Student: The target is an EndoU nuclease domain-containing protein from Bacteroidota bacteria, possibly just one domain of it, and the binder is a 91-residue helical minibinder.

Target sequence: MFPATWSNSKIMHAVSNVAINNQWVQQTGRAGAALTRSGHPVRFVVEGIYEGTKIRVIMTHTEIITAFTIR

Starting binder: QSLRAIMNRVSNELSIIFERFEAGGLSSKERRALARQAKAANRIALKALRKNGETIKYKIALRVQIFYQEMFLGKNDPEVLALKRELAALQ

Structure prediction before any mutation:
Amino acid sequence: MFPATWSNSKIMHAVSNVAINNQWVQQTGRAGAALTRSGHPVRFVVEGIYEGTKIRVIMTHTEIITAFTIR
Amino acid sequence: QSLRAIMNRVSNELSIIFERFEAGGLSSKERRALARQAKAANRIALKALRKNGETIKYKIALRVQIFYQEMFLGKNDPEVLALKRELAALQ
């Protein structure tokens, strides 16, 4: 869970910070491809810490799909 | 200065700007000033990403810029709309 004191705007700021500051690990598809074999956008995982909270972000080339806290 | 150092610097600057906005009490003039500061910071990041061939991260960074500009200026601001068109053209 994100800290209860974080507004929705702060959550989005934190997620954005993690997404642009950390290494992206490709989760699906061939290396370098834009689409999987079935035609879905390739997904990436990125993880980082913002103000003591570890956050995992799932994204495509153009969209942040979801984000959540991890231990 | 390395790409990682540039991105970290920009992220730290954006965090300071964001916290000022979240603290509240800003006039319309002050919100516009924060928007300009965030735009300048984001443009530094966008240039560095393009220079280093980071086309995927460039698109996400552009989305981040749109987030800040919408927050400060509103969804219908001409600059926000122009940024959204730029992002759409890259997809």

Which site does the binder face?

Tutor: It faces the target's helix from Ser9 to Asn21, the following loop with Trp24, the strand residues Phe44, Tyr50 and Met59, and the loop from Thr60 to Ile64. Every structure and outcome we discuss is computed, not measured.

Student: What happens with aspartate in place of Ser15, in the binder's first helix?

Tutor: That edit is predicted to boost binding. Aspartate keeps serine's hydrogen bonds to target His13 and Tyr50, and also rests against the tyrosine. Its carboxylate may be a better acceptor for these partners. Asp15 is carried forward.

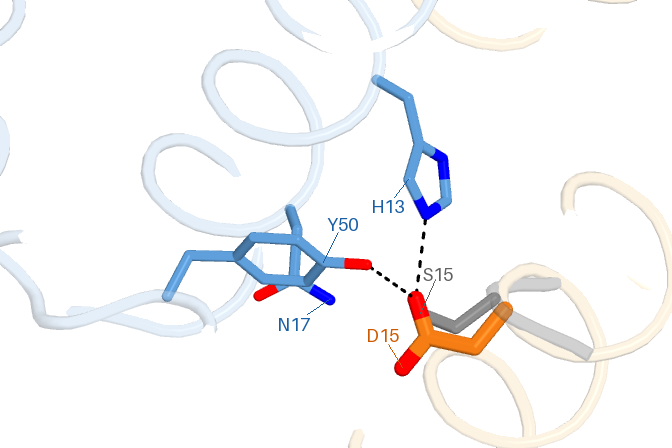
Aspartate in place of Ser15 near target His13, Asn17 and Tyr50, with the old side chain gray, the new one orange and target residues blue. Here and below, any dashes link polar atoms that lie close in one sampled model; the description keeps to bonds found in a majority of the models.

Student: What about alanine in place of Phe18, lysine in place of Glu19 and asparagine in place of Arg63?

Tutor: Against the best design so far, they are predicted to diminish binding greatly, leaving no reliable pose. Phe18 lay against target Ser9, Lys10 and His13, and Arg63 hydrogen-bonded to the target's Thr62 backbone. Losing these may outweigh any relief from removing Glu19's negative charge near target Glu51.

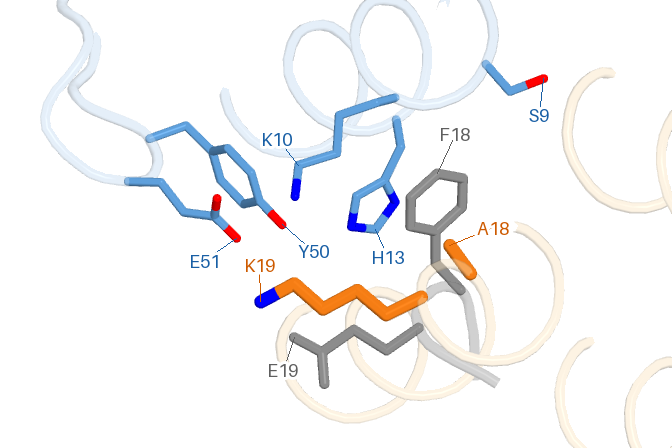
Alanine in place of Phe18 and lysine in place of Glu19, overlaid on the earlier pose near target Ser9, Lys10, His13 and Glu51.

Student: And aspartate in place of Asn8, with isoleucine in place of Lys59?

Tutor: This candidate is predicted to boost binding, so both edits stay. Asn8 only grazed target Asn21, and aspartate has no lasting partner. Ile59, in the third helix, meets target Thr62 as lysine did, while binder Lys57 and Ile60 gain contacts with target Ile20. A branched, nonpolar side chain may suit the threonine, but neither edit is isolated.

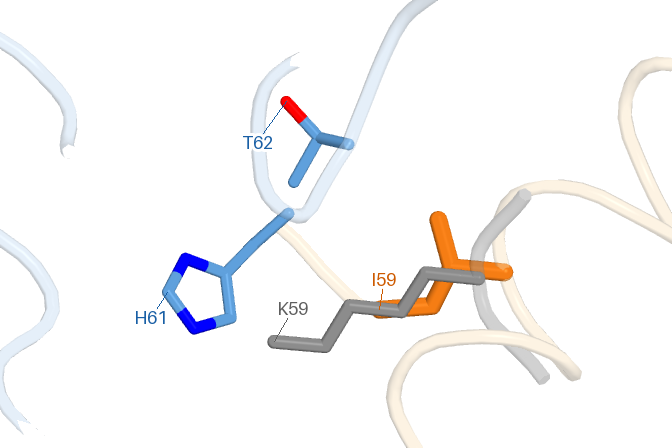
Isoleucine in place of Lys59, beside target His61 and Thr62.

Student: Suppose we put phenylalanine in place of Asn42, arginine in place of Lys57 and asparagine in place of Phe67.

Tutor: Together they are predicted to boost binding, and all are kept. Phe42 reaches from the second helix to brush target Ile20. Arg57 retains lysine's hydrogen bond to the Ile20 backbone but gives up target Asn22 and Trp24. Asn67 stays against target Met12 and trades contact with His13 for a hydrogen bond to Ser16, whose hydroxyl plausibly suits an amide.

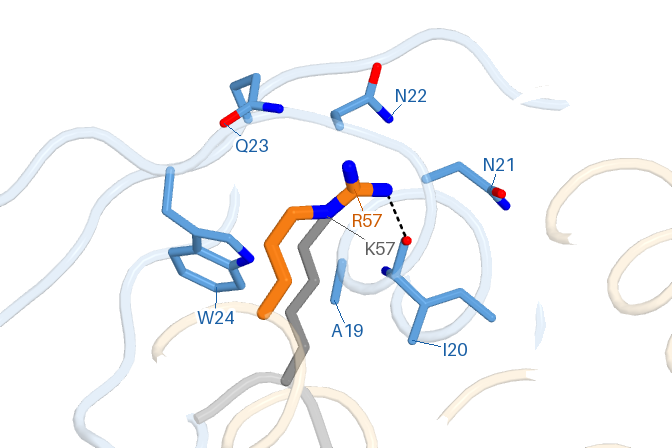
Arginine in place of Lys57, with target residues Ala19 through Trp24.

Student: How about serine in place of Leu14, arginine in place of Glu54 and proline in place of Met71?

Tutor: They are predicted to diminish binding sharply, and the binder's placement becomes uncertain. Leu14 and the loop residue Glu54 hardly met the target, whereas Met71 covered target Ser9 and Met12. Proline may both remove that cover and distort the third helix.

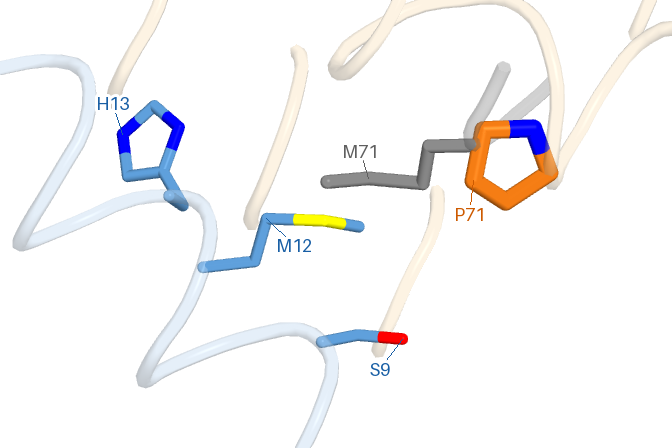
Proline in place of Met71, near target Ser9, Met12 and His13.

Student: What of glycine in place of Ser11 and leucine in place of Val64?

Tutor: The pair is predicted to diminish binding greatly, with no dependable complex. Ser11 hydrogen-bonded to target Asn21, which glycine has no side chain to do. Val64 sat against target Ser16 and Ile20, where leucine may fit differently.

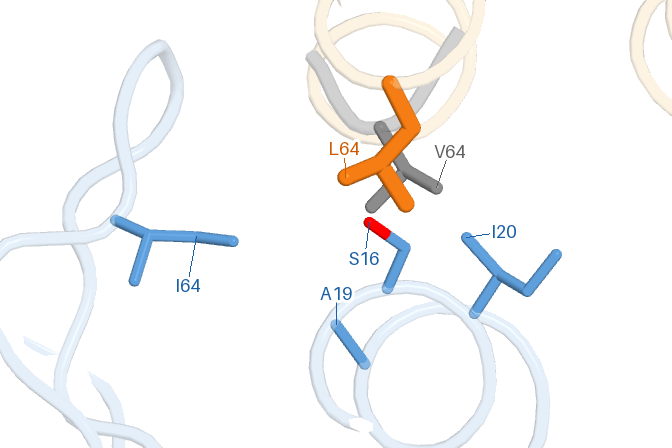
Leucine in place of Val64, near target Ser16, Ala19, Ile20 and Ile64.

Student: Take lysine in place of Arg57, histidine in place of Ile59 and arginine in place of Met71.

Tutor: This set is predicted to diminish binding markedly. Lys57 exchanges the target's Ile20 backbone for the Asn22 backbone and Trp24, and position 59 shifts from target His61 to Thr62. Arg71 hydrogen-bonds to target Ser9 but leaves Met12, so lost nonpolar contact may contribute.

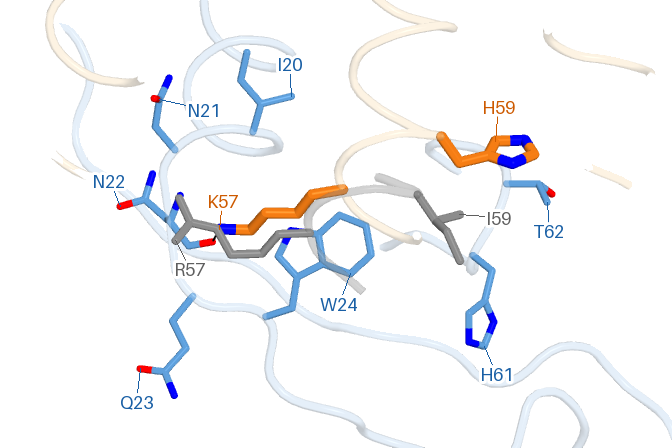
Lysine in place of Arg57 and histidine in place of Ile59, near target Ile20, Asn22, Trp24, His61 and Thr62.

Student: And lysine in place of Glu54, leucine in place of Val64 and lysine in place of Asn67?

Tutor: These are predicted to diminish binding by a wide margin. Lys54 finds no regular partner, and Leu64 keeps target Ser16 but loses Ile20. Lys67 drops the hydrogen bond to Ser16 and only skims target Met12. The binder's hold on the target helix seems to loosen.

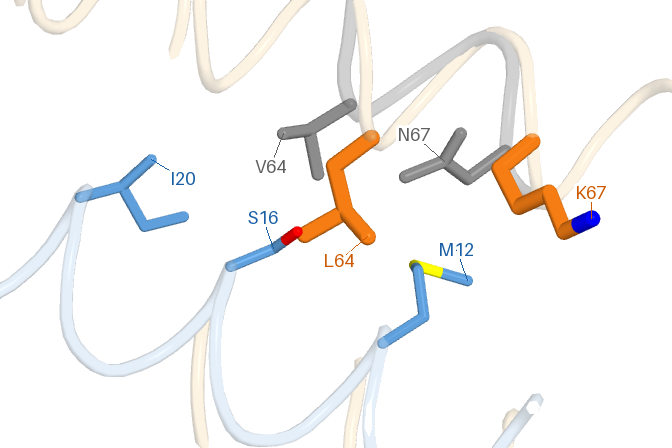
Leucine in place of Val64 and lysine in place of Asn67, with the old binder overlaid on the new pose near target Met12, Ser16 and Ile20.

Student: What about valine in place of Glu22, leucine in place of Ala61 and phenylalanine in place of Leu87?

Tutor: This candidate is predicted to diminish binding. Leu61 meets target Ile20 more fully than alanine did, and Phe87, in the fourth helix, keeps the contact with target Thr62. Valine, however, cannot make Glu22's hydrogen bond to target Ser7, which may be part of the cost.

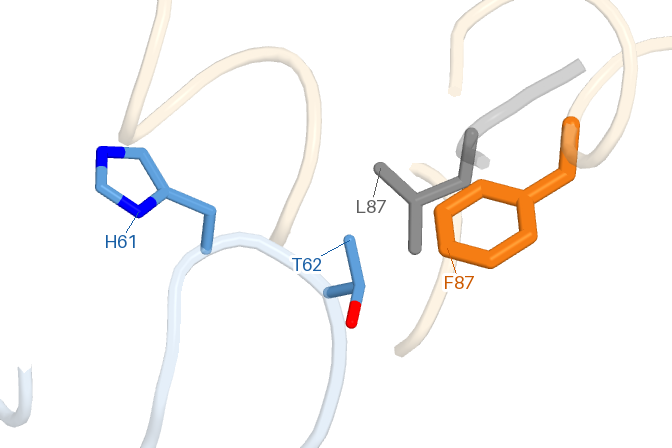
Phenylalanine in place of Leu87, beside target His61 and Thr62.

Student: Consider leucine in place of Arg57, asparagine in place of Met71 and serine in place of Gln91.

Tutor: They are predicted to diminish binding severely, with no trustworthy pose. Leucine cannot supply arginine's hydrogen bond to the target's Ile20 backbone. The other new side chains are shorter and may no longer reach target Ser9 and Met12 from position 71, or Thr62 from the binder's end.

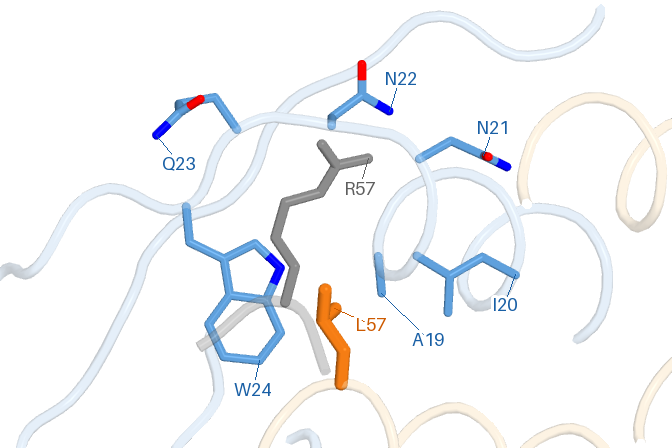
Leucine in place of Arg57, with target residues Ala19 through Trp24.

Student: What does leucine in place of Val64 do alone?

Tutor: By itself it is predicted to diminish binding greatly. Leucine keeps target Ser16 but loses Ile20, while binder Ile56 moves from target Phe44 to Trp24 and His61. In these surroundings, the longer side chain seems to shift how the third helix sits.

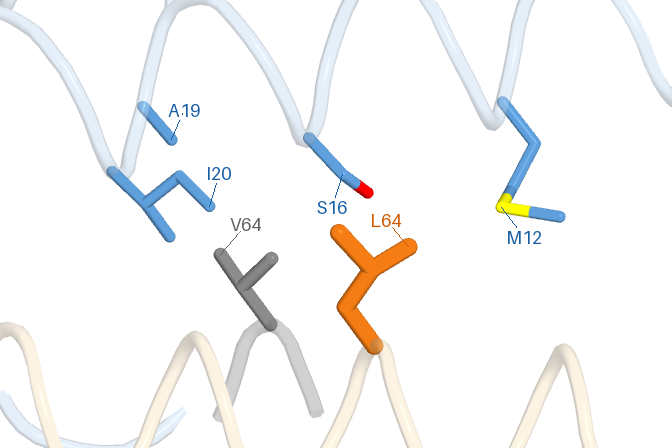
Leucine in place of Val64, near target Met12, Ser16, Ala19 and Ile20.

Student: And tryptophan in place of Phe18, glutamine in place of Phe21 and threonine in place of Arg57?

Tutor: The combination is predicted to diminish binding steeply, and no convincing complex emerges. Tryptophan may be too bulky for Phe18's spot on target Ser9, Lys10 and His13. But Phe21, which grazed Ser9, also changes, and threonine is probably too short for Arg57's backbone bond, so the cause is unresolved.

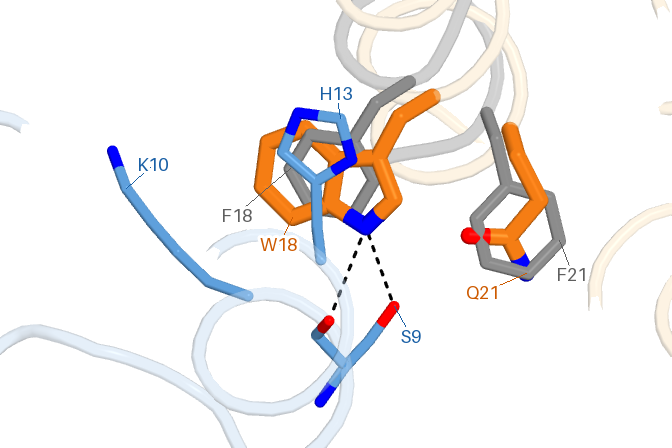
Tryptophan in place of Phe18 and glutamine in place of Phe21, near target Ser9, Lys10 and His13.

Student: What about glycine in place of Ser11, isoleucine in place of Ala61 and leucine in place of Val64?

Tutor: This trio is predicted to boost binding and becomes the best design so far. Leu64 now meets both target Ser16 and Ile20. Gly11 gives up the hydrogen bond to target Asn21, and Arg57 loses its bond to the Ile20 backbone. Binder Asp15 switches from target Tyr50 to Asn17, and binder Glu22 from target Ser7 to a salt bridge with Lys10.

Only Ile61 separates this from the earlier glycine and leucine pair, so it makes the difference in that setting. It only brushes target Ile20, so its contacts don't explain why. Perhaps it adjusts how the helices sit.

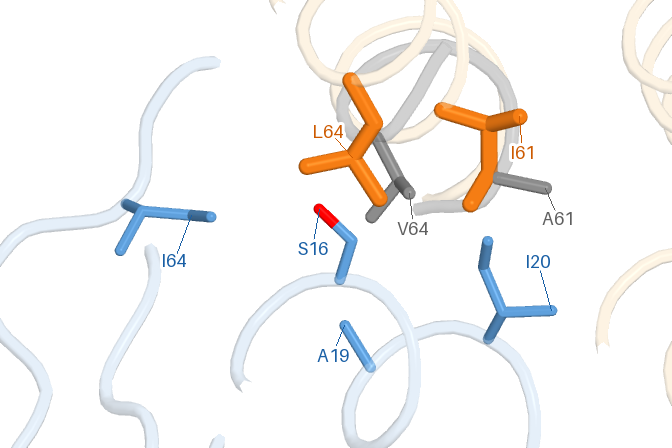
Leucine in place of Val64 and isoleucine in place of Ala61, near target Ser16, Ala19, Ile20 and Ile64.

Student: Suppose we put leucine in place of Phe18, valine in place of Ile56 and valine in place of Leu64.

Tutor: That is predicted to diminish binding greatly, leaving the pose in doubt. Each side chain shrinks at a contact: position 18 against target Ser9, Lys10 and His13, position 56 against Phe44 and His61, and position 64 against Ser16 and Ile20. Staying nonpolar may not compensate for lost volume.

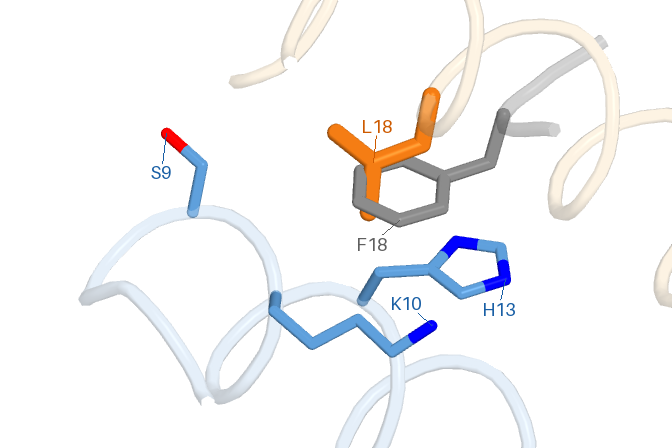
Leucine in place of Phe18, near target Ser9, Lys10 and His13.

Student: And leucine in place of Phe18, leucine in place of Phe42 and glutamine in place of Ile56?

Tutor: These too are predicted to diminish binding heavily, without a settled pose. The binder loses aromatic rings against target His13 and Ile20, and a polar amide may be a poor substitute for isoleucine beside target Phe44.

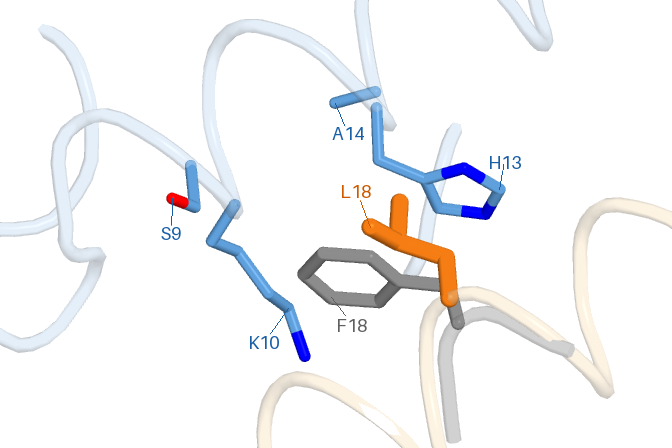
Leucine in place of Phe18, overlaid on the earlier pose near target Ser9, Lys10, His13 and Ala14.

Student: How about asparagine in place of Ile60, serine in place of Ile61 and phenylalanine in place of Tyr68?

Tutor: They are predicted to diminish binding substantially, and no placement is credible. Ile60 nestled between target Trp24 and the loop from Thr62 to Ile64, which probably prefers a nonpolar partner. Serine removes Ile61's bulk near target Ile20, and phenylalanine lacks the hydroxyl for Tyr68's hydrogen bond to target His13.

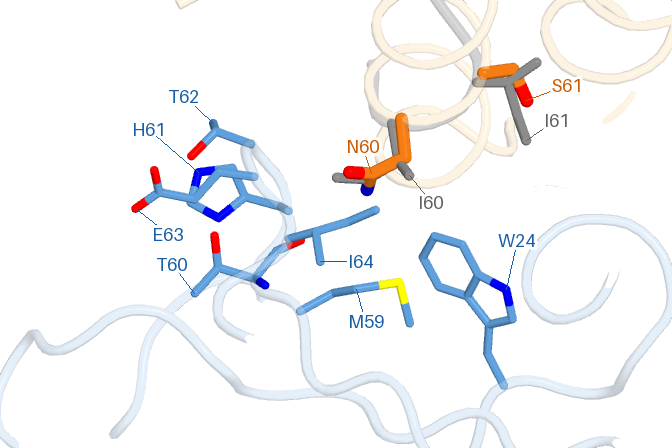
Asparagine in place of Ile60 and serine in place of Ile61, overlaid on the earlier pose near target Trp24 and Met59 through Ile64.

Student: What of isoleucine in place of Arg4, with methionine in place of Phe42?

Tutor: The two are predicted to diminish binding. Met42 still meets target Ile20, but Ile4 falls out of contact, losing arginine's hydrogen bonds to the target backbone at Ile20 and Asn21. Those bonds may matter, since a helix's end offers free carbonyls to a donor.

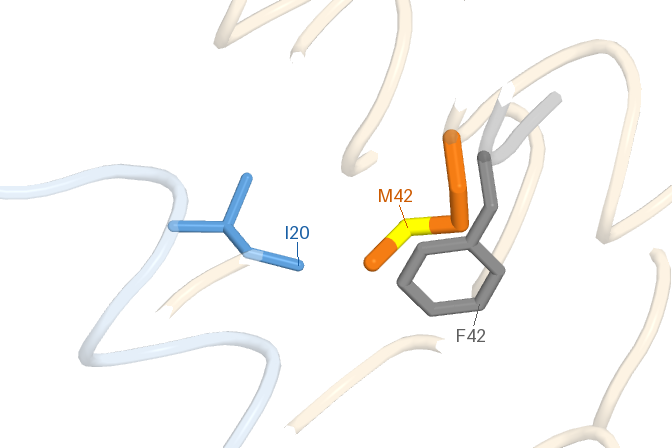
Methionine in place of Phe42, beside target Ile20.

Student: And glutamine in place of Phe18, glutamine in place of Phe21 and tyrosine in place of Arg63?

Tutor: This candidate is predicted to diminish binding greatly, with no reliable arrangement. Glutamine lacks Phe18's flat face for target His13, Phe21 hardly touched the target, and tyrosine may not reproduce Arg63's bond to the target's Thr62 backbone.

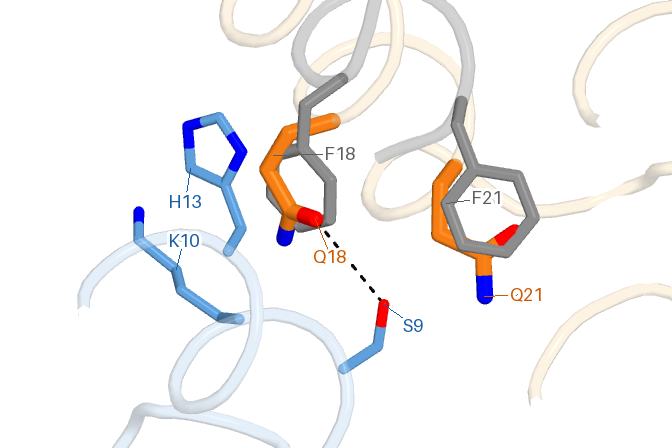
Glutamine in place of both Phe18 and Phe21, near target Ser9, Lys10 and His13.

Student: Which design is best overall?

Tutor: The one carrying Asp8, Gly11, Asp15, Phe42, Arg57, Ile59, Ile61, Leu64 and Asn67. It is predicted to bind far better than the start, and its interface is modelled with confidence.

Final binder: QSLRAIMDRVGNELDIIFERFEAGGLSSKERRALARQAKAAFRIALKALRKNGETIRYIIILRLQINYQEMFLGKNDPEVLALKRELAALQ

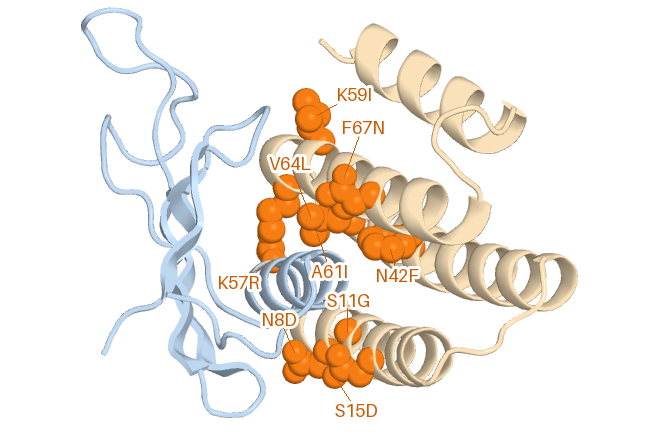
The final complex, with the target pale blue, the binder pale orange and side chains that differ from the start as orange spheres.

Student: So what does this target want from a binder?

Tutor: The predictions favor covering its helix and the neighboring loop with nonpolar side chains. Binder Phe18, Tyr68 and Met71 cover the stretch from target Ser9 to His13, while Met7, Phe42 and Leu64 surround target Ile20. Binder Ile56, Ile59 and Ile60 engage target Phe44, Trp24 and the loop around Thr62.

They also favor well-placed polar groups: binder Asp15 and Tyr68 for target His13, Glu22 for target Lys10, and Arg4 and Arg63 for the target's backbone.

They argue against replacing Phe18 or Met71, or making positions 56 and 60 polar, although those edits always come with others. Avoid treating leucine at 64 as an independent choice, since it is favored only alongside Gly11 and Ile61.